Scientist: The target is a DUF6593 domain-containing protein from an unclassified Peniophora: MRLIFSSDYLTDTVLLDDQNRQIYATTSSTFERHTEVLKFGYEGPSNLATVNFHNWSPDTIVMGGQELEAKAYLGKPSWLSSRRVFTAANGTAYEWNPEAIGNTWTLSFLNGPEVGRSHSRSLGLIGPNKHPPYLEFSDDPRVLGSLDELVVTYVYLRIRQEKQRRNRRNNALQ

The starting binder is a nanobody, numbered sequentially along its chain: QVQLVESGGGLVQVGGSLRLSCVVSGSISYPGLMGWYRQAPGKRREMVADILTAGYAIYAGSVKGRFTISRDNAKKTSYLQMNNVKPEDTGVYYCRLLQTSDYWGQGTQVTVSS

Backbone model:
Amino acid sequence: MRLIFSSDYLTDTVLLDDQNRQIYATTSSTFERHTEVLKFGYEGPSNLATVNFHNWSPDTIVMGGQELEAKAYLGKPSWLSSRRVFTAANGTAYEWNPEAIGNTWTLSFLNGPEVGRSHSRSLGLIGPNKHPPYLEFSDDPRVLGSLDELVVTYVYLRIRQEKQRRNRRNNALQ
Amino acid sequence: QVQLVESGGGLVQVGGSLRLSCVVSGSISYPGLMGWYRQAPGKRREMVADILTAGYAIYAGSVKGRFTISRDNAKKTSYLQMNNVKPEDTGVYYCRLLQTSDYWGQGTQVTVSS
């Protein structure tokens, strides 16, 4: 299964399936303090989750009428790890793993095989044909049954990663 | 408290044009998704168009190419430009703002006459 981004901005994009149907969308506040993740249903979009970013308090994710602390929901396997582990509502445990260089994240079953991956925009210069950014997920029923949470966690992790990179750059310029 | 106020509804001839406006008032911290929805007598409410903060627009197949949604974030306003209207476009048009909460206007009647 693929989810194709309509823009390069994770904070203001639609996610489309291979049939060009709108499945999810994101919108964000000024300064990206709040990002809404929306899900398209039969009667149009609804709020799936709200991701709240803070400078001096823990980030939170509001989903299913519950406010979750992001660090409690997406745990690190060790103090120094860049990996994040979570258990979806269907009981399936996953691990998100950032590549050391670039923007790619891979998803695996916890202690299991890779079941998803992000893909950066390809301009078609060398290697694969030109394509927009997209997410790729296994068609395994456990993964498809977790899709909402996989999208929410990816959006959170990638936006947090971009905010952290921005902060490091700004500190280096001072 | 957030309030959505639609304007611009009324009677329009088949093939004509009409522009709807929706102003959001009250204390909101961020703009969210804005949209236009409609309900004809005896039918379910349906999406007409949605627009993301930066202007990415989504249209129902029945209005694509005829209607245009736009927004002015500084004025907290969305617009629906309705061109080449058809009798099936008749209904009550509702403005929507979707963020963490889901806000709706009271609706404005659009009637397409032959």

Where does it sit?

Colleague: Mostly on the target's strands. CDR1 meets target His34, Glu36 and Leu38, CDR2 covers Asp12, Val14 and Phe40, and CDR3 lies along Glu36 and Pro45 to Asn47. All structures and binding outcomes here are computed, not measured.

Scientist: Binder Tyr56 touches target Ser6 and Val14, and binder Ile58 touches Val14, Gln22 and Phe40. Should Tyr56Asp with Ile58Leu be avoided?

Colleague: Yes, predicted binding drops sharply against the parent sequence, meaning the best design so far. No reliable pose emerges, perhaps because aspartate puts a charge beside hydrophobic Val14.

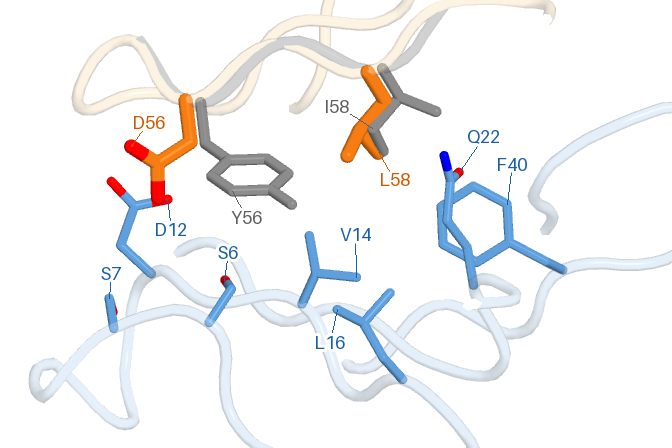
Tyr56Asp and Ile58Leu, with old side chains gray, new ones orange, and target residues including Ser6, Val14 and Phe40 blue. In every panel, a dashed line is a polar contact in that particular model; the description keeps to bonds found in a majority of the models.

Scientist: Binder Leu33 and Leu98 share target Leu38 and Pro45, while binder Gln99 meets Glu36 and Asn47. How does the Leu33Val, Leu98Val, Gln99Thr mutant fare?

Colleague: Far worse in the prediction, with no dependable placement. The shorter valines may fail to reach that hydrophobic patch.

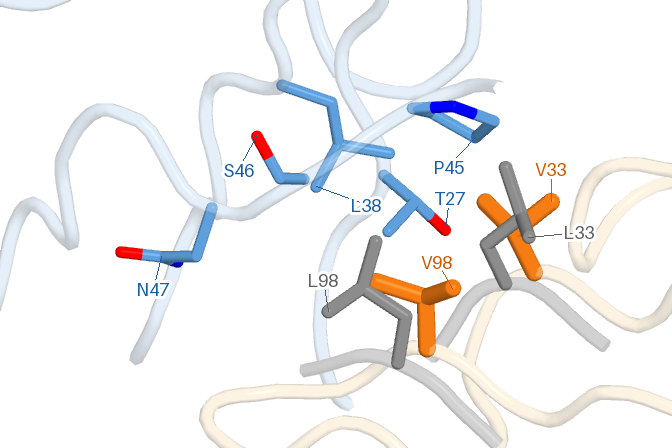
Leu33Val and Leu98Val near target Leu38 and Pro45.

Scientist: Binder Thr53 makes a backbone hydrogen bond to target Asp12, and binder Ser101 has no steady partner. Is Thr53Ser with Tyr56Thr and Ser101Asp predicted to improve things?

Colleague: No, roughly equal. Thr56 only grazes the target and binder Thr100 loses its bonds to Glu36, but Ser53 hydrogen-bonds to target Thr27 and Ser28, possibly compensating.

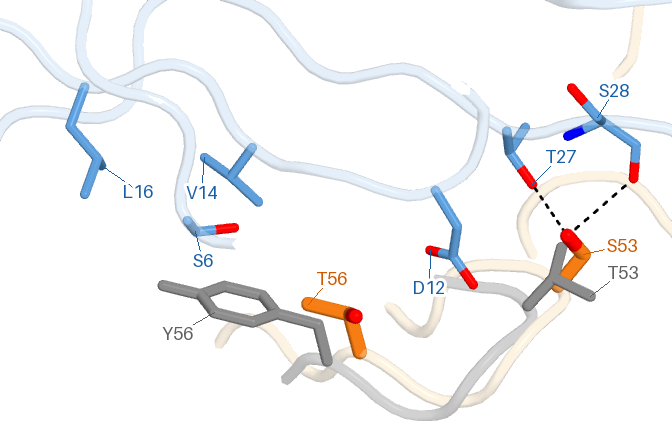
Thr53Ser and Tyr56Thr near target Asp12, Val14 and Thr27.

Scientist: Binder Ser29 lacks a steady contact, whereas Leu98 rests on target Leu38, Pro45 and Ser46. Should Ser29Ala with Leu98Val be avoided?

Colleague: Yes, modelled binding falls steeply, and the pose is uncertain. Both Leu98Val mutants suffer, suggesting leucine's reach matters, though neither isolates it.

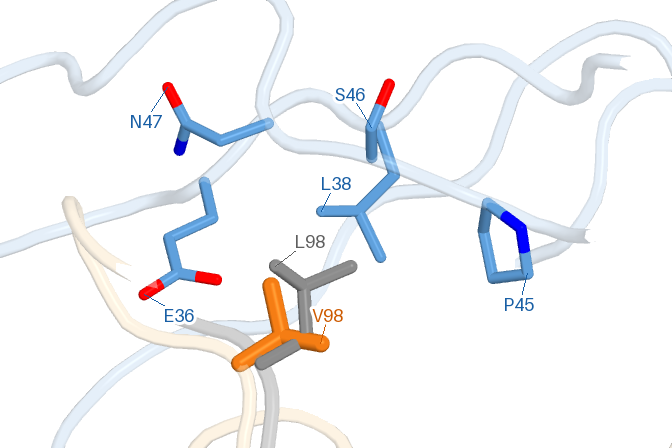
Leu98Val near target Leu38, Pro45 and Ser46.

Scientist: Binder Pro31 has no lasting contact, and Ile58 lies against target Val14, Gln22 and Phe40. How does Pro31Ser with Ile58Leu fare?

Colleague: Better, by prediction, so it becomes the parent sequence. Ser31 touches target Ser29 and hydrogen-bonds to His34, as binder Tyr30 loses its contacts. Leu58 keeps Gln22 and Phe40. Serine may suit that polar patch better than proline.

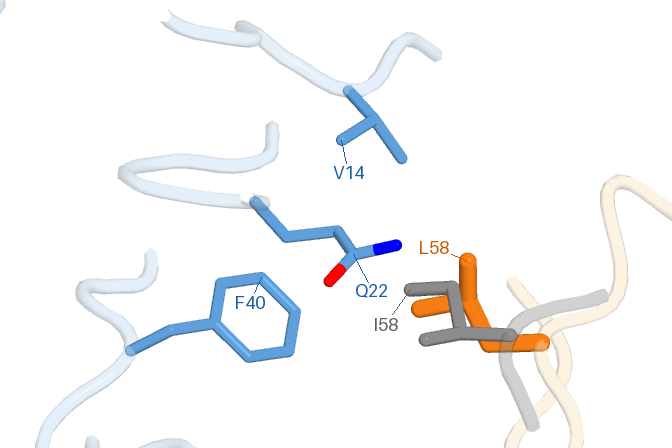
Ile58Leu near target Val14, Gln22 and Phe40.

Scientist: Binder Leu33 covers target Leu38 and Pro45, and Tyr56 covers target Ser6 and Val14. Is Leu33Met with Tyr56Trp a predicted improvement?

Colleague: No, a large step backward. Met33 adds target Phe40, but Trp56 loses Ser6, and binder Ser31 loses its His34 bond. The larger side chains may shift the fit.

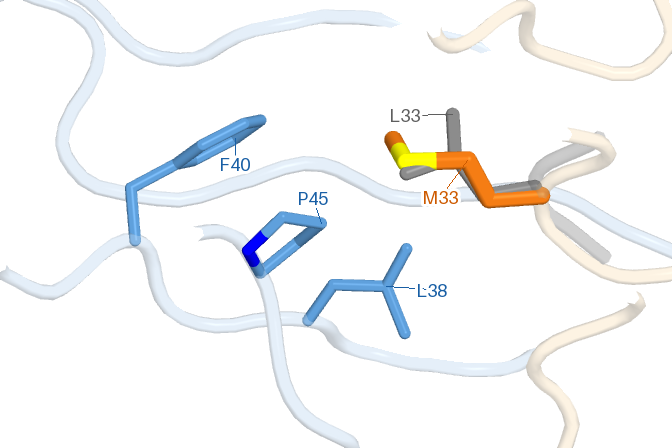
Leu33Met near target Leu38, Phe40 and Pro45.

Scientist: Take that same Leu33, and binder Leu58 on target Gln22 and Phe40. Should Leu33Val with Leu58Met be avoided?

Colleague: Yes, expected binding drops. Val33 loses target Pro45, Met58 trades Gln22 for Val14, and binder Ser31's bond goes again. Valine may be too short here.

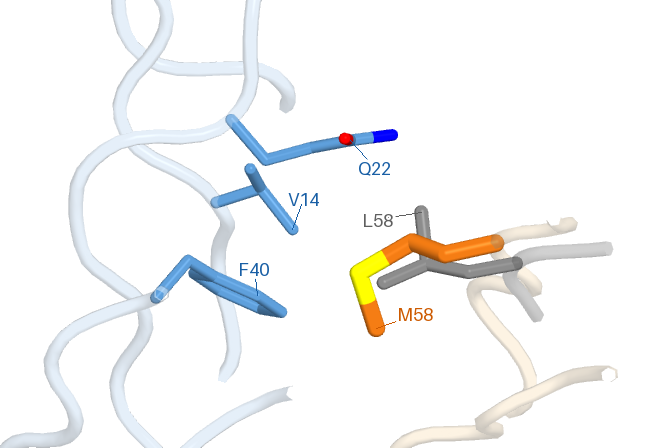
Leu58Met near target Val14, Gln22 and Phe40.

Scientist: Binder Ser29 and Gly32 only brush the target, while Leu52 sits on target Asp12, Thr13 and Thr27. How does Ser29Val with Gly32Tyr and Leu52Met fare?

Colleague: Far worse, as computed, without a trustworthy pose. Tyrosine may not fit where glycine sits, but no contacts confirm that.

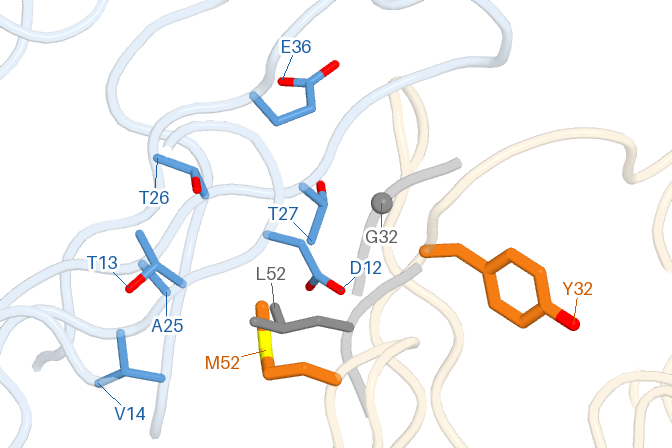
Gly32Tyr and Leu52Met near target Asp12, Thr27 and Glu36.

Scientist: Binder Thr53 now hydrogen-bonds to target Asp12 and Thr27. Is Thr53Asn alone a predicted improvement?

Colleague: No, roughly equal. Both backbone bonds survive, probably because they need no particular side chain. Binder Arg44 gains a salt bridge to target Glu43, without evident benefit.

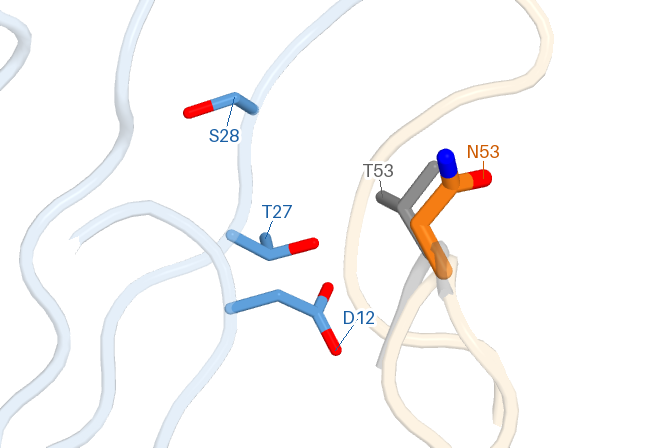
Thr53Asn near target Asp12, Thr27 and Ser28.

Scientist: Binder Ala54 touches target Asp12 and bonds to it through the backbone. Should Ala54Lys be avoided?

Colleague: No, it boosts predicted binding and is carried forward. Lys54 keeps those contacts and reaches target Tyr9, although binder Ser31 loses its His34 bond. A long, positive side chain plausibly suits the area around acidic Asp12.

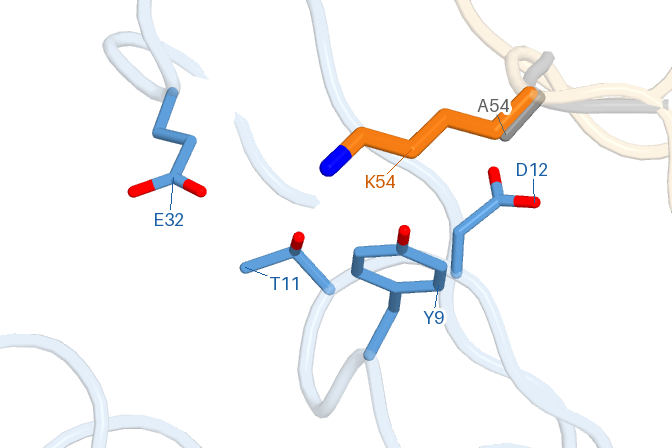
Ala54Lys near target Tyr9, Asp12 and Glu32.

Scientist: Binder Ile28 has no stable contact, and Thr53 engages target Asp12, Thr27 and Ser28. How does Ile28Leu with Thr53Asn fare?

Colleague: About equally in the prediction. Leu28 finds no partner and Asn53 bonds to the same three residues, so little seems to change.

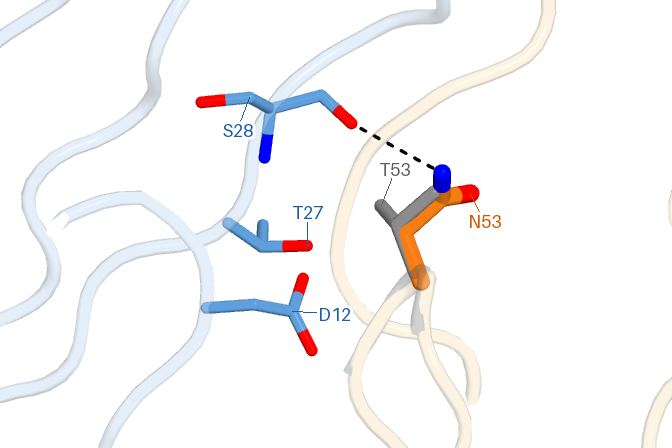
Thr53Asn beside target Asp12, Thr27 and Ser28.

Scientist: With Thr53 holding those partners and binder Ser101 holding none, is Thr53Asn with Ser101Lys a predicted improvement?

Colleague: Yes, and both edits join the parent sequence. Asn53 keeps all three partners, binder Ser29 gains target His34, and binder Ser31 gains target Ser28 and His34. Thr53Asn's earlier neutrality points toward Lys101, but it has no steady contact to explain the gain.

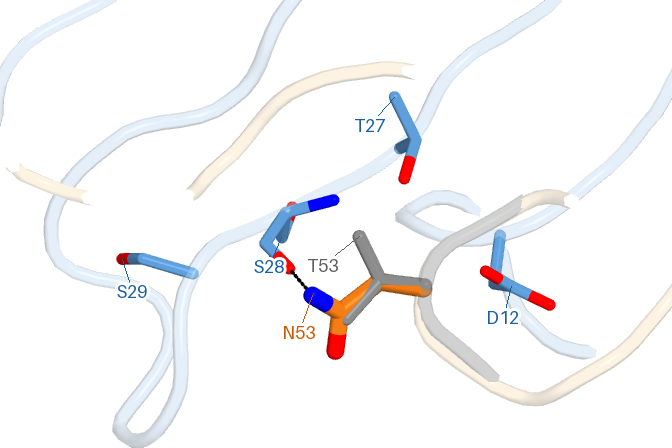
Thr53Asn near target Asp12, Thr27, Ser28 and Ser29.

Scientist: Binder Asn53 holds target Asp12, Thr27 and Ser28, and Lys54 touches target Tyr9 and Asp12. Should Asn53Ser with Lys54Ala be avoided?

Colleague: Yes, computed binding drops. Ser53 keeps those partners, but Ala54 loses Tyr9. Undoing the helpful lysine edit is the likely cause.

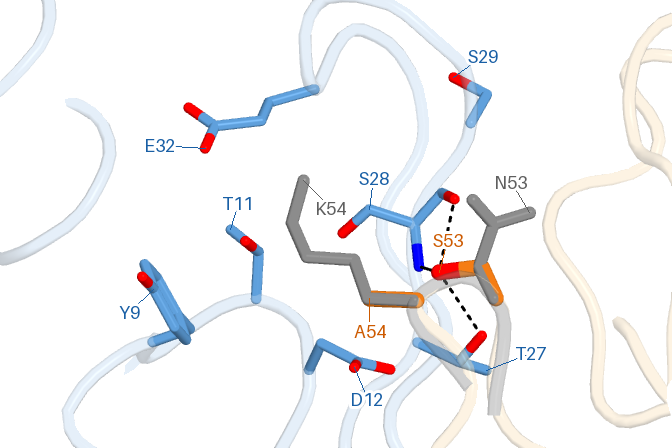
Asn53Ser and Lys54Ala near target Tyr9, Asp12 and Thr27.

Scientist: Binder Ser31 touches target Ser28, Ser29 and His34 and hydrogen-bonds to Glu36. How does Ser31Val fare?

Colleague: About equally, as modelled. Val31 disengages, but binder Tyr30 recovers target Ser29, His34 and Glu36. The two neighbours apparently substitute for each other.

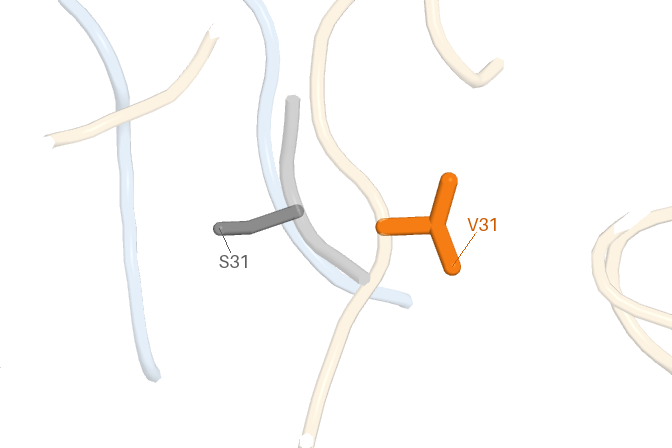
Ser31Val, with the old binder laid onto the new pose.

Scientist: Binder Ser29 touches target His34, Asp50 skims target Pro45, and Gln99 meets target Glu36 and Asn47. Is Ser29Arg with Asp50Leu and Gln99Asn a predicted improvement?

Colleague: Yes, and it becomes the parent sequence. Arg29 keeps His34 and forms a salt bridge with Glu36, Leu50 settles against Pro45, and Asn99 preserves glutamine's contacts. CDR2 gains hydrogen bonds while binder Ser31 sheds contacts. Charge pairing and a nonpolar partner for proline may both help, but their effects cannot be separated.

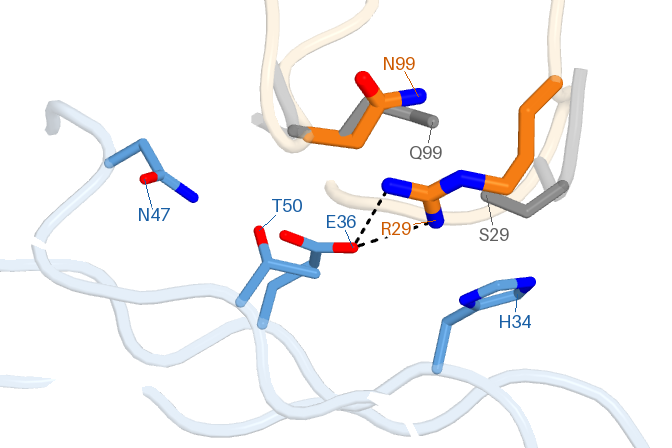
Ser29Arg and Gln99Asn near target His34, Glu36 and Asn47.

Scientist: Binder Asn53 retains its partners, Lys54 now bonds to target Thr11, Asp12 and Glu32, and Tyr56 bonds to target Ser6 and Asp12. Should Asn53Ser with Lys54Ser and Tyr56Phe be avoided?

Colleague: Yes, predicted binding drops sharply. Ser53 loses Asp12, Ser54 holds only Asp12, and Phe56 touches only target Val14. Losing lysine's salt bridge to Glu32 and tyrosine's hydroxyl probably contributes.

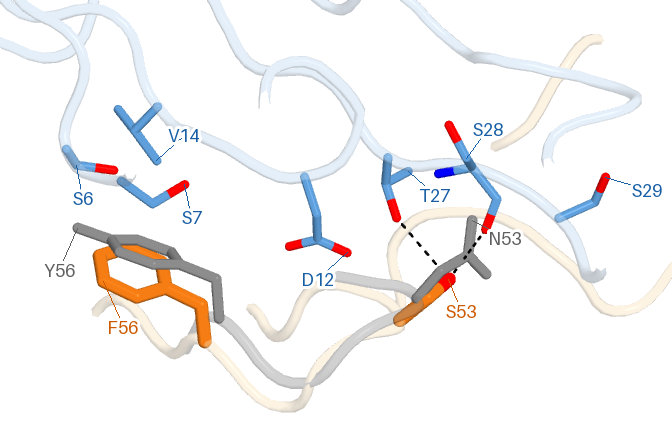
Asn53Ser and Tyr56Phe near target Ser6, Asp12, Val14 and Thr27.

Scientist: Binder Leu58 now rests on target Val14 and Phe40, and Arg96 hydrogen-bonds to target Pro45's backbone. How does Leu58Phe with Arg96Thr fare?

Colleague: Far worse, by prediction. Phe58 keeps both partners, but Thr96 has none, and CDR2 loses hydrogen bonds. Threonine is probably too short, and the bulky ring may displace CDR2.

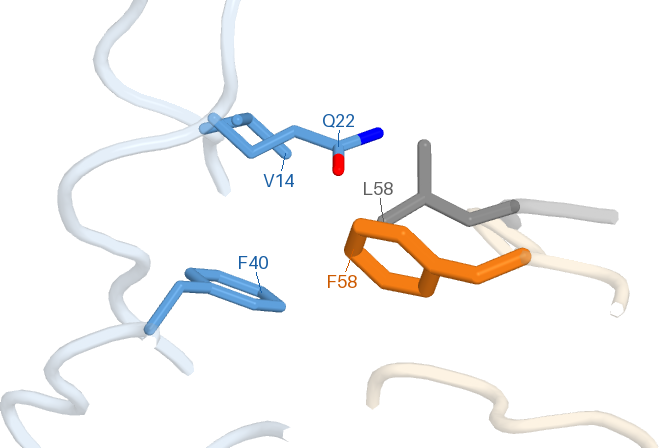
Leu58Phe near target Val14, Gln22 and Phe40.

Scientist: Which design is best overall?

Colleague: The one carrying Ser29Arg, Pro31Ser, Asp50Leu, Thr53Asn, Ala54Lys, Ile58Leu, Gln99Asn and Ser101Lys. It has a confidently modelled interface and is predicted to bind far better than the start: QVQLVESGGGLVQVGGSLRLSCVVSGSIRYSGLMGWYRQAPGKRREMVALILNKGYALYAGSVKGRFTISRDNAKKTSYLQMNNVKPEDTGVYYCRLLNTKDYWGQGTQVTVSS

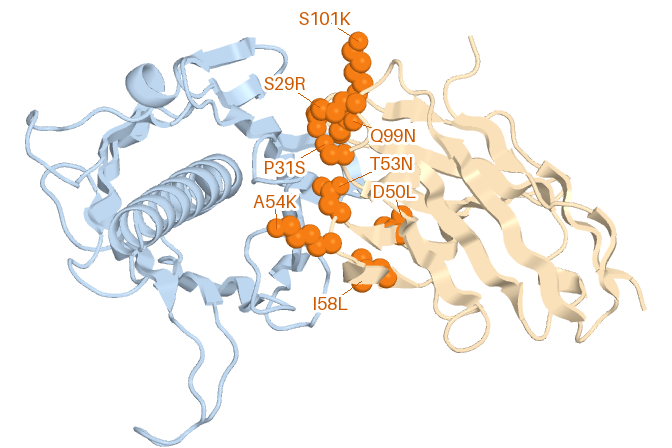
The final complex, target pale blue and binder pale orange, with side chains that differ from the start as orange spheres.

Scientist: What does this target want from a binder?

Colleague: The predictions favor leucines at binder positions 33, 50, 58 and 98, over target Val14, Leu38, Phe40 and Pro45. Around these they favor positive side chains near target acids, with Lys54 by Asp12 and Glu32 and, less certainly, Arg29 by Glu36. Binder Tyr56 and Arg96 add hydrogen bonds, while position 53 bonds largely through its backbone and accepts threonine or asparagine.

They disfavor valine at 33 or 98, small residues at 54, threonine at 96, aromatic bulk at 32 or 58, and most replacements tried for Tyr56, though these warnings rest mainly on mutants with several edits.